User: How can a small protein grip a surface where greasy side chains lie among acids and amides that are costly to strip of water? The target is a Novosphingobium thiol-disulfide isomerase, or thioredoxin, and the minibinder has 63 residues.

Target: MLVPALAVAGCDRQGQRDSQPQSSPSATETAGEKKFNGTLDISNRGKDMPDFTVTDPSGKALKLRDLKGTPVLVNVWATWCGPCKLEMPELDKLASDNKGKLRVLTIAQDIEGAAKVSPYFAENKFAALEPWLDPENNFGFFYETGVLPTTVLYDKDGKEVWRMIGAHDWSGPRTAAMLADTLGQ

Starting binder: QSIEEVAREQYNIVEFLLKEGNRKKAEMVAKEILRTLENMMDEVGEERYKRIEKKFEELIASH

Here is the predicted structure of the unmutated complex.
């Protein structure tokens, strides 16, 4: 029998304060991390950007393959997704700050399409974000993360660099570091 | 928009998709709403989450 004693020098079964140093950090981390709890995933690096077409509420179309030559950040979201909406203002600023160097595509998964997305954009008055629609959920089926938001970075050749599964704080220096190589910065 | 309103709207969408025979899309929508609510557990609360989860699971199973 493993001497439970050898494993519990600082942890009697009663002292569930557990990992004494981690109690406080856990509580703090949990609160902050639940707001922006995305996980960076590089396991799909090098995969091609899908050649989908998206439309906006006016019927304007955009083929993703026409975006080769410039890095693309694809954000898959929905108007009912609280964590998605928390990051949208930061994505808008990121898009504004990197105009000409990075294309940011926020692609809504709402089945209702423009009926849900247009009022959201009218209320929020984004400077750079555009109301691209994917009511058939082609992006959701393609990525298969099962998580909103899902954000994927493609380089100028349309190859996946990484994906962020879950919400992320796009306003901080971590984001700049994550984009630097792809943007040549 | 309240958590109850979001869950009700998505439930109706999943039900509609199932009745149209689009089970694959229905299951994807259900998975996405449940995972989104799970990521908002501080706001949703475990008891409310379990009730919503059960409703979606029963809906999927009944079709």
């Amino acid at each position: 029998m493993l001497v439970p004693a050898l494993a519990v020098a600082g942890c009697d079964r009663q002292g569930q304060r557990d990992s004494q140093p981690q109690s406080s950090p856990s509580a703090t981390e949990t609160a902050g991390e639940k707001k922006f709890n995305g996980t960076l995933d590089i396991s799909n690096r090098g995969k091609d950007m899908p050649d989908f077409t998206v439309t906006d509420p006016s019927g304007k179309a955009l083929k993703l393959r026409d975006l080769k030559g410039t890095p693309v950040l694809v954000n898959v979201w929905a108007t009912w997704c609280g964590p998605c909406k928390l990051e949208m203002p930061e994505l808008d600023k990121l898009a504004s700050d990197n105009k000409g160097k990075l294309r940011v595509l926020t692609i809504a998964q709402d089945i209702e399409g423009a009926a849900k997305v247009s009022p959201y954009f009218a209320e929020n008055k984004f400077a750079a974000l555009e109301p691209w629609l994917d009511p058939e959920n082609n992006f959701g089926f393609f990525y298969e993360t099962g998580v909103l938001p899902t954000t994927v970075l493609y380089d100028k050749d349309g190859k996946e660099v990484w994906r962020m599964i879950g919400a992320h704080d796009w306003s901080g220096p971590r984001t700049a570091a994550m984009l630097a190589d792809t943007l040549g910065q | 928009q309240s958590i109850e309103e979001v869950a009700r709207e998505q439930y109706n969408i999943v039900e509609f998709l199932l009745k149209e025979g689009n089970r694959k899309k229905a299951e994807m929508v259900a998975k996405e709403i449940l995972r989104t609510l799970e990521n908002m557990m501080d706001e949703v609360g475990e008891e409310r989450y379990k009730r919503i989860e059960k409703k979606f699971e029963e809906l999927i199973a009944s079709h």

Reply: It has to cover nonpolar surface while leaving polar groups with partners or access to water. Every structure and binding effect here, however plausible, is computed and not measured.

User: Would M28Q, in the binder's second helix, outcompete the starting design?

Reply: The start has no reliable pose, so M28's contacts are unknown. The variant is predicted to lose. It has no clear placement either, leaving the loss unexplained. The start remains the parent, meaning the best design so far.

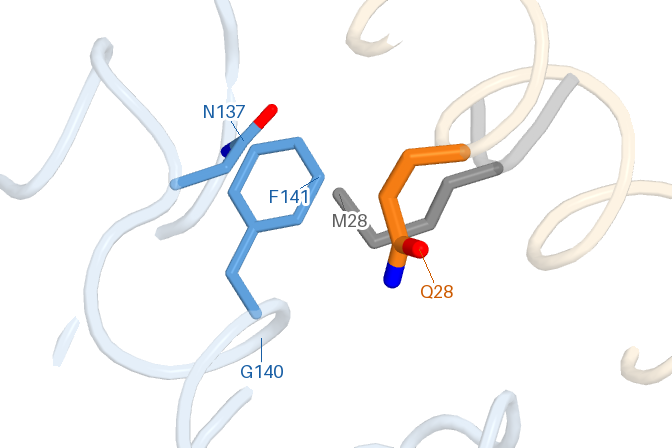
M28Q near target N137, G140 and F141, with the old side chain gray, the new one orange and target residues blue. The close-ups each come from a single predicted structure, whose polar contacts are dashed; a bond that most other predictions lack is treated as absent in the text.

User: Does T36N, further along that helix, improve binding?

Reply: T36 has no assignable partners, and no, predicted binding declines. Asparagine trades a hydroxyl and methyl for an amide, but the pose is too uncertain to show why that matters.

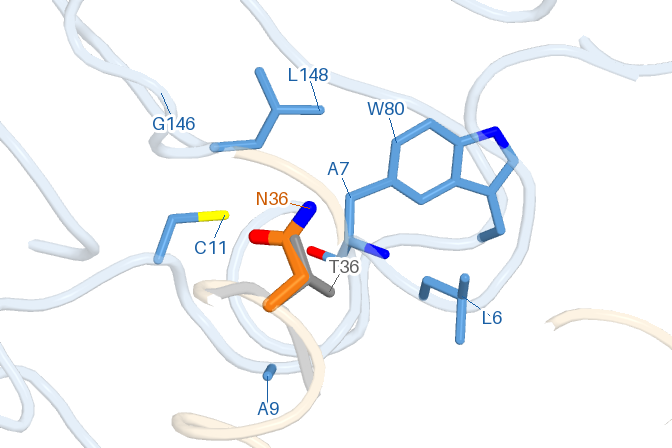
T36N with target L6, A7, A9, C11, W80, G146 and L148, the old binder overlaid on the new pose.

User: Say we put Q1D at the binder's N-terminus. Gain, loss or no real change?

Reply: Q1's contacts are likewise unresolved. A loss is predicted, with no trustworthy structure to explain the acid's effect.

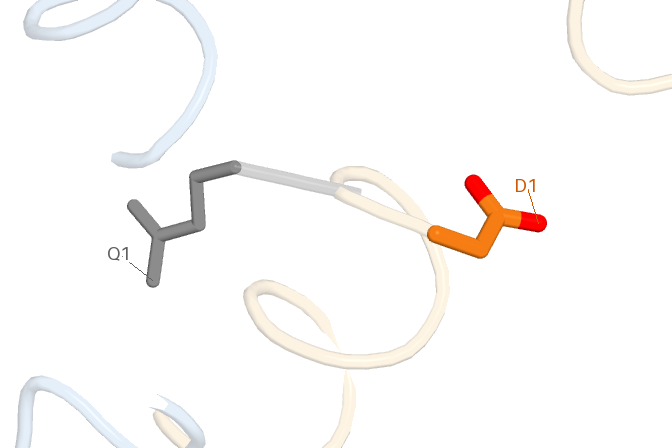
Q1D, the old binder overlaid on the new pose, with no target residue close enough to draw.

User: Is E9V, in the first helix, stronger or weaker than the parent?

Reply: What E9 meets is unclear. The variant is computed to be weaker. Valine removes a charge and suits helices less well, though no contacts confirm either cause.

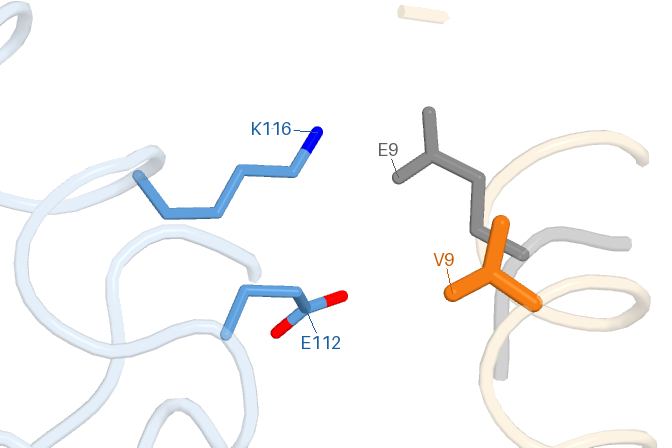
E9V beside target E112 and K116.

User: Would V6A, a turn earlier, outcompete the parent?

Reply: V6 cannot be placed against the target either. No, the variant is expected to lose. Alanine offers less nonpolar surface, a tentative explanation while the pose stays unsettled.

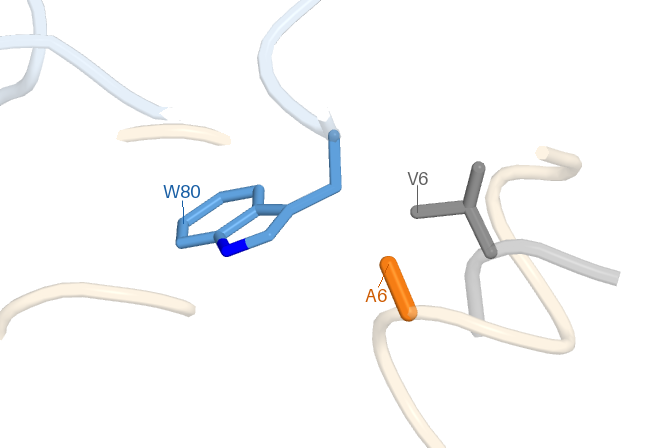
V6A beside target W80.

User: Does I13F, also in the first helix, improve binding?

Reply: I13 has no defined partners. Yes, predicted binding improves greatly. The binder now takes a definite pose, with F13 against target I111, N137 and F141. The broad ring probably spans a patch that isoleucine cannot. This variant becomes the parent.

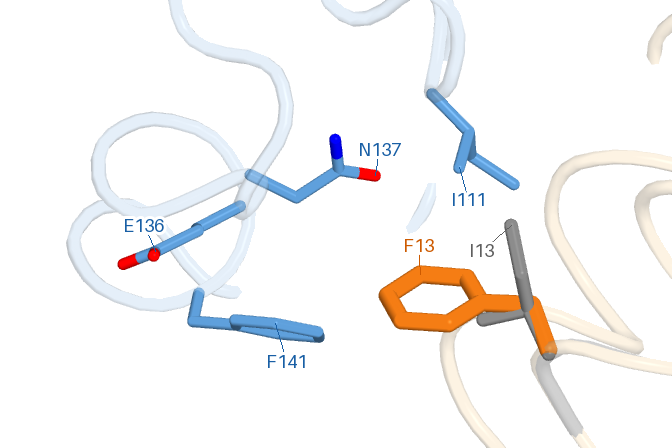
I13F with target I111, E136, N137 and F141, the old binder overlaid on the new pose.

User: Q10, in the same helix, grazes target W80 and I111. Is Q10M a gain, a loss or neither?

Reply: A large predicted loss. The pose becomes uncertain again. The amide may suit a partly exposed position, but such light contacts do not explain so large an effect.

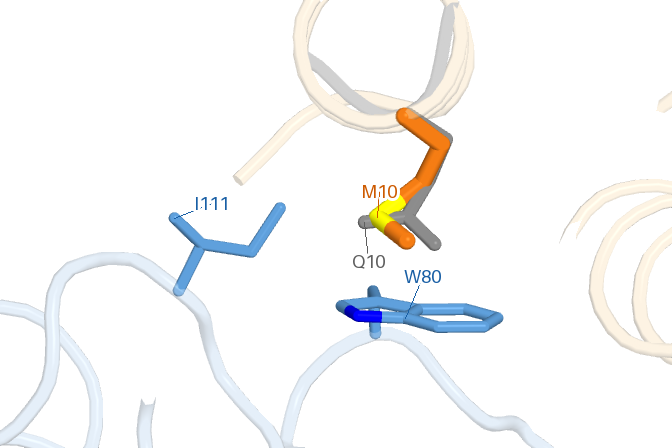
Q10M overlaid on the parent's pose, with target W80 and I111.

User: First-helix L17 just brushes target F141. Is L17M stronger or weaker?

Reply: Weaker, as modelled. M17 rests more fully against F141, so added contact alone is not enough. Ordering a flexible methionine may cost more than it returns.

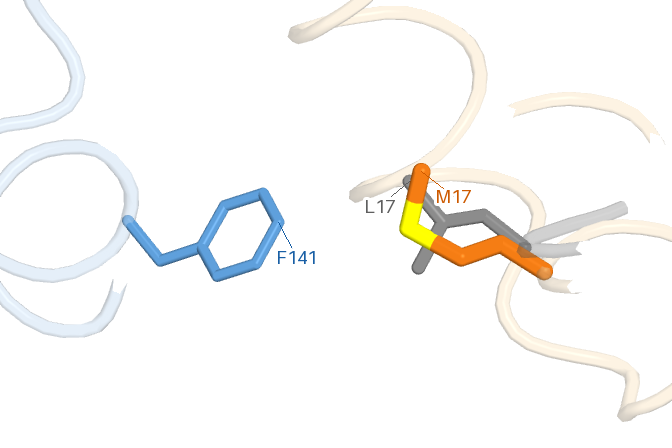
L17M beside target F141.

User: M40, in a binder loop, lies against target G82 and P83. Would M40S outcompete the parent?

Reply: No, it is predicted to lose badly. No dependable pose remains. Serine is probably too short and polar to cover that glycine and proline surface.

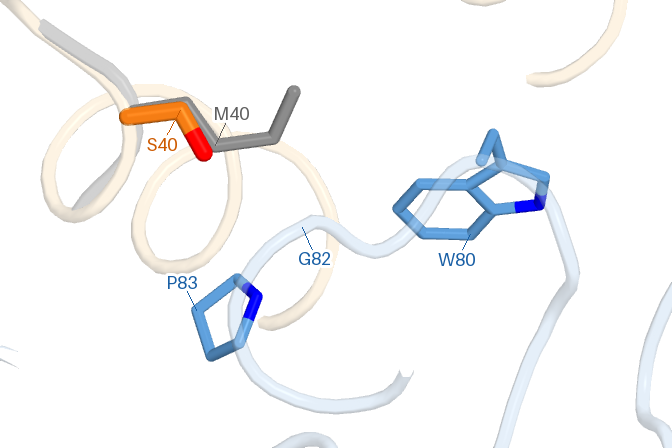
M40S overlaid on the parent's pose, with target W80, G82 and P83.

User: I33, in the second helix, touches target W80. Does I33F improve binding?

Reply: Yes, by a wide computed margin. F33 meets the same tryptophan, and binder E9 now lies against target E112. A flat ring plausibly fits the indole better than a branched chain does. The parent now carries I13F+I33F.

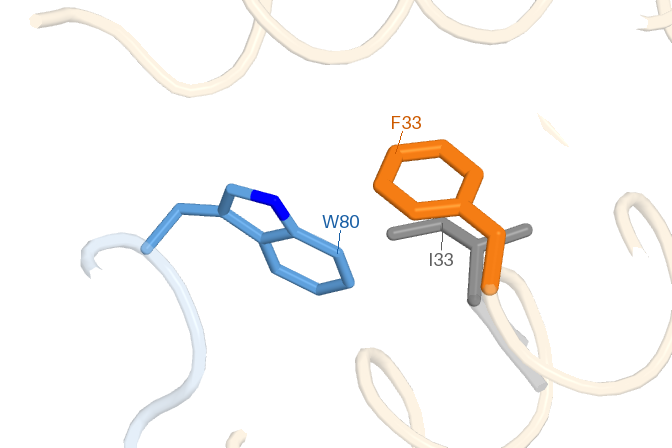
I33F beside target W80.

User: In this parent, terminal Q1 rests on target K116. Say we make Q1M: gain, loss or no change?

Reply: A large loss is predicted, and the binder's placement becomes unreliable. With aspartate also losing earlier, a neutral amide may be preferred here, though this contact hardly accounts for the size.

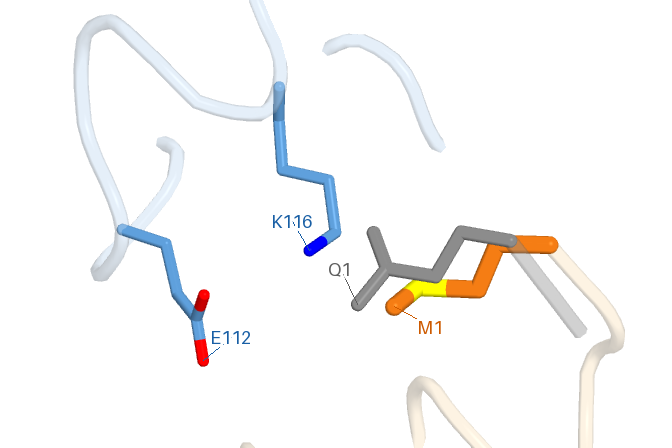
Q1M near target E112 and K116.

User: V6 now sits against target W80. Is V6I stronger or weaker?

Reply: Much weaker, by prediction. I6 still touches W80, so the contacts show no obvious cause. Since alanine also loses in the starting design, the space may be about valine's size.

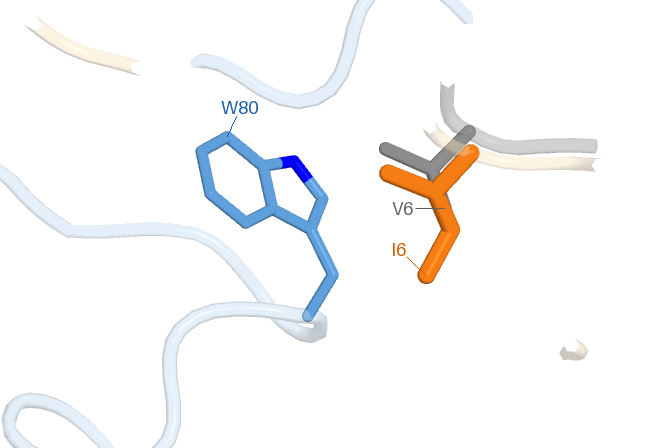
V6I beside target W80.

User: M28 now contacts target F141 and E144. Would M28F outcompete the parent?

Reply: Yes, it is expected to. F28 keeps both partners and adds target G140 and G146. Binder K24 reaches F141 as V29 leaves it, and binder K25 hydrogen-bonds to target N138 and the E136 backbone. Glycines leave backbone exposed, which a rigid ring may cover better than methionine or glutamine. M28F joins the parent.

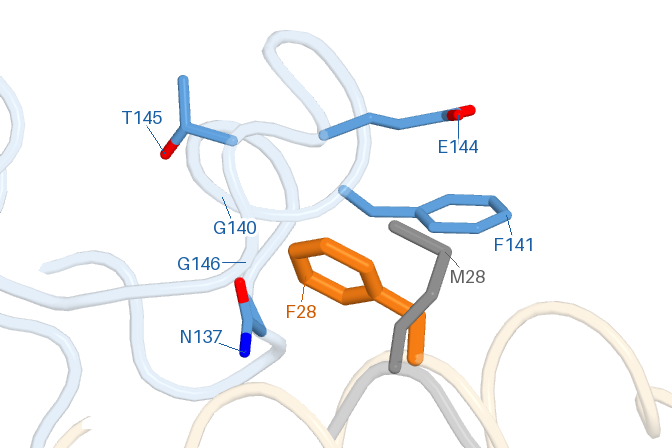
M28F among target N137, G140, F141, E144, T145 and G146.

User: Does V6Q, replacing that valine against target W80, improve binding?

Reply: No, predicted binding falls sharply. Q6 still meets W80, but binder Q10, V29 and E32 lose their packing with target I111, N137 and V147, respectively. A longer, polar chain may shift both helices, consistent with a snug nonpolar spot.

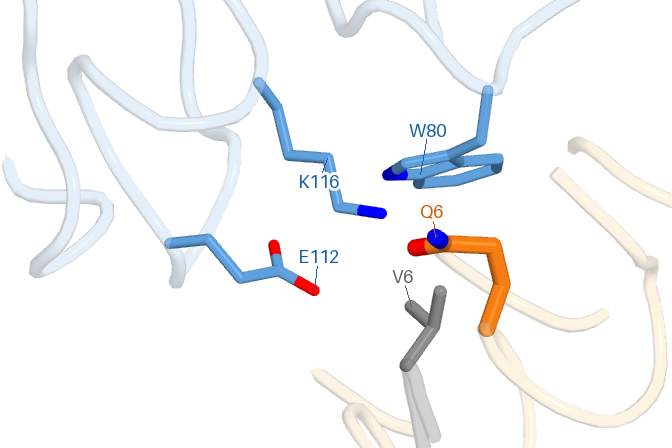
V6Q near target W80, E112 and K116.

User: Second-helix E32 hydrogen-bonds to target N137 and lies along G146, V147 and L148. Is E32V a gain, a loss or neither?

Reply: A modelled loss. V32 keeps G146 and L148 but gives up V147 and the hydrogen bond. Binder F13 gains contact with target N137 while V29 loses it, and binder M40 parts from W80. Glutamate's reach and polar tip probably both count.

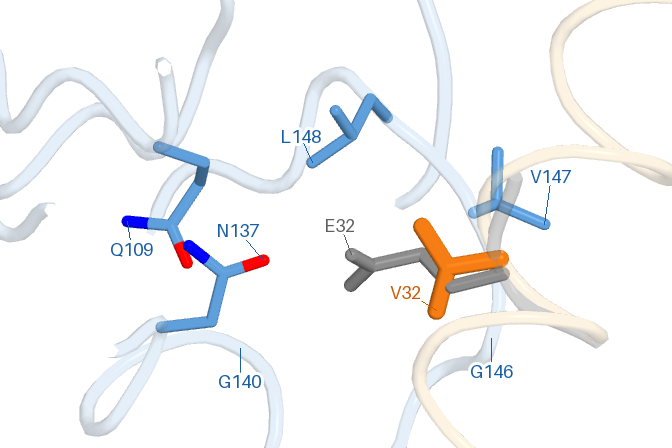
E32V among target Q109, N137, G140, G146, V147 and L148.

User: The parent's F13 covers target I111 and E136. Is F13D stronger or weaker?

Reply: It is predicted to be weaker. D13 retains only I111. Binder Q10 leaves I111, K24 leaves F141, and K25 loses its bond to the E136 backbone, although binder N39 gains a hydrogen bond to target N37. A small acid probably covers this patch poorly and may repel E136.

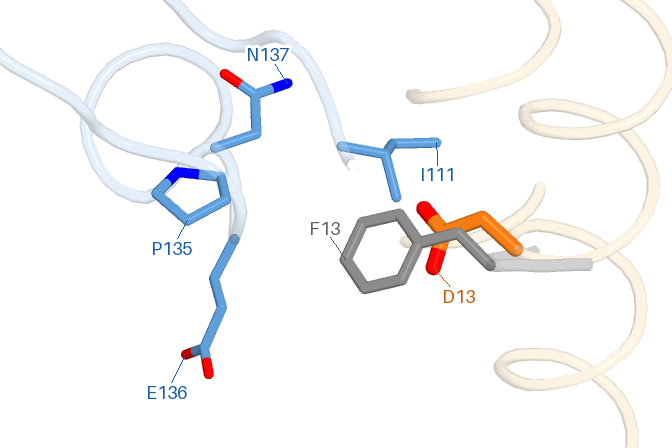
F13D near target I111, P135, E136 and N137.

User: First-helix E5 makes no lasting target contact. Would E5W outcompete the parent?

Reply: No, it is expected to lose heavily. The pose is no longer well defined, and the contacts do not say why.

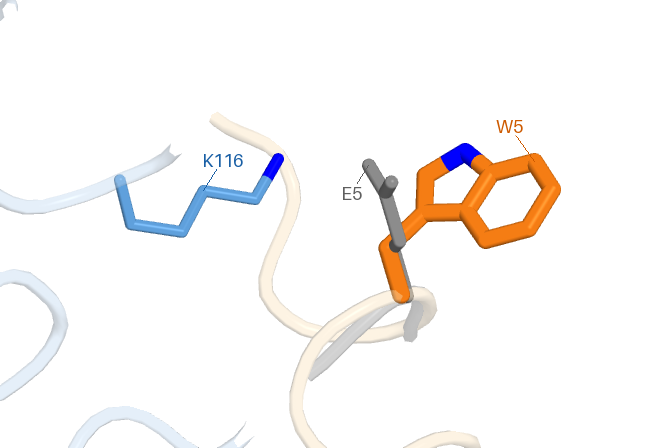
E5W overlaid on the parent's pose, with target K116.

User: Which design is best overall, and what does this target want?

Reply: I13F+M28F+I33F is predicted to bind far better than the start, with a confidently modelled interface.

Its sequence: QSIEEVAREQYNFVEFLLKEGNRKKAEFVAKEFLRTLENMMDEVGEERYKRIEKKFEELIASH

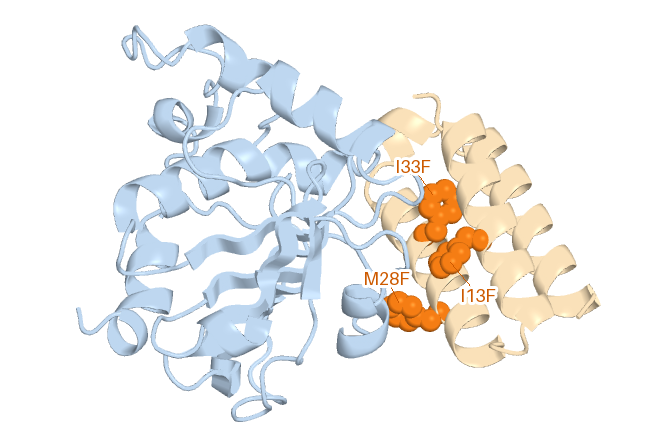
The whole final complex, target pale blue and binder pale orange, with the I13F+M28F+I33F side chains as orange spheres.

The predictions favor aromatic rings at three binder positions: F13 over target I111 and E136, F28 across G140, F141, E144 and G146, and F33 against W80. Around that tryptophan they also favor a compact valine at binder position 6 and a long, nonpolar M40, which reaches target C81 and P83.

Polar binder residues complete the modelled interface. K25 hydrogen-bonds to target N138 and the E136 backbone, E32 to N137, and T36 to the L148 backbone, though no variant tests K25 itself. Glutamine is preferred to the alternatives tried at positions 1 and 10.

The predictions argue against resizing V6, putting small polar residues at 13 or 40, removing the polar tip of E32, or adding grease indiscriminately, as with methionine at 1, 10 or 17 and tryptophan at 5. They favor extra bulk where a ring can lie on a matching target surface, with hydrogen bonds kept alongside it.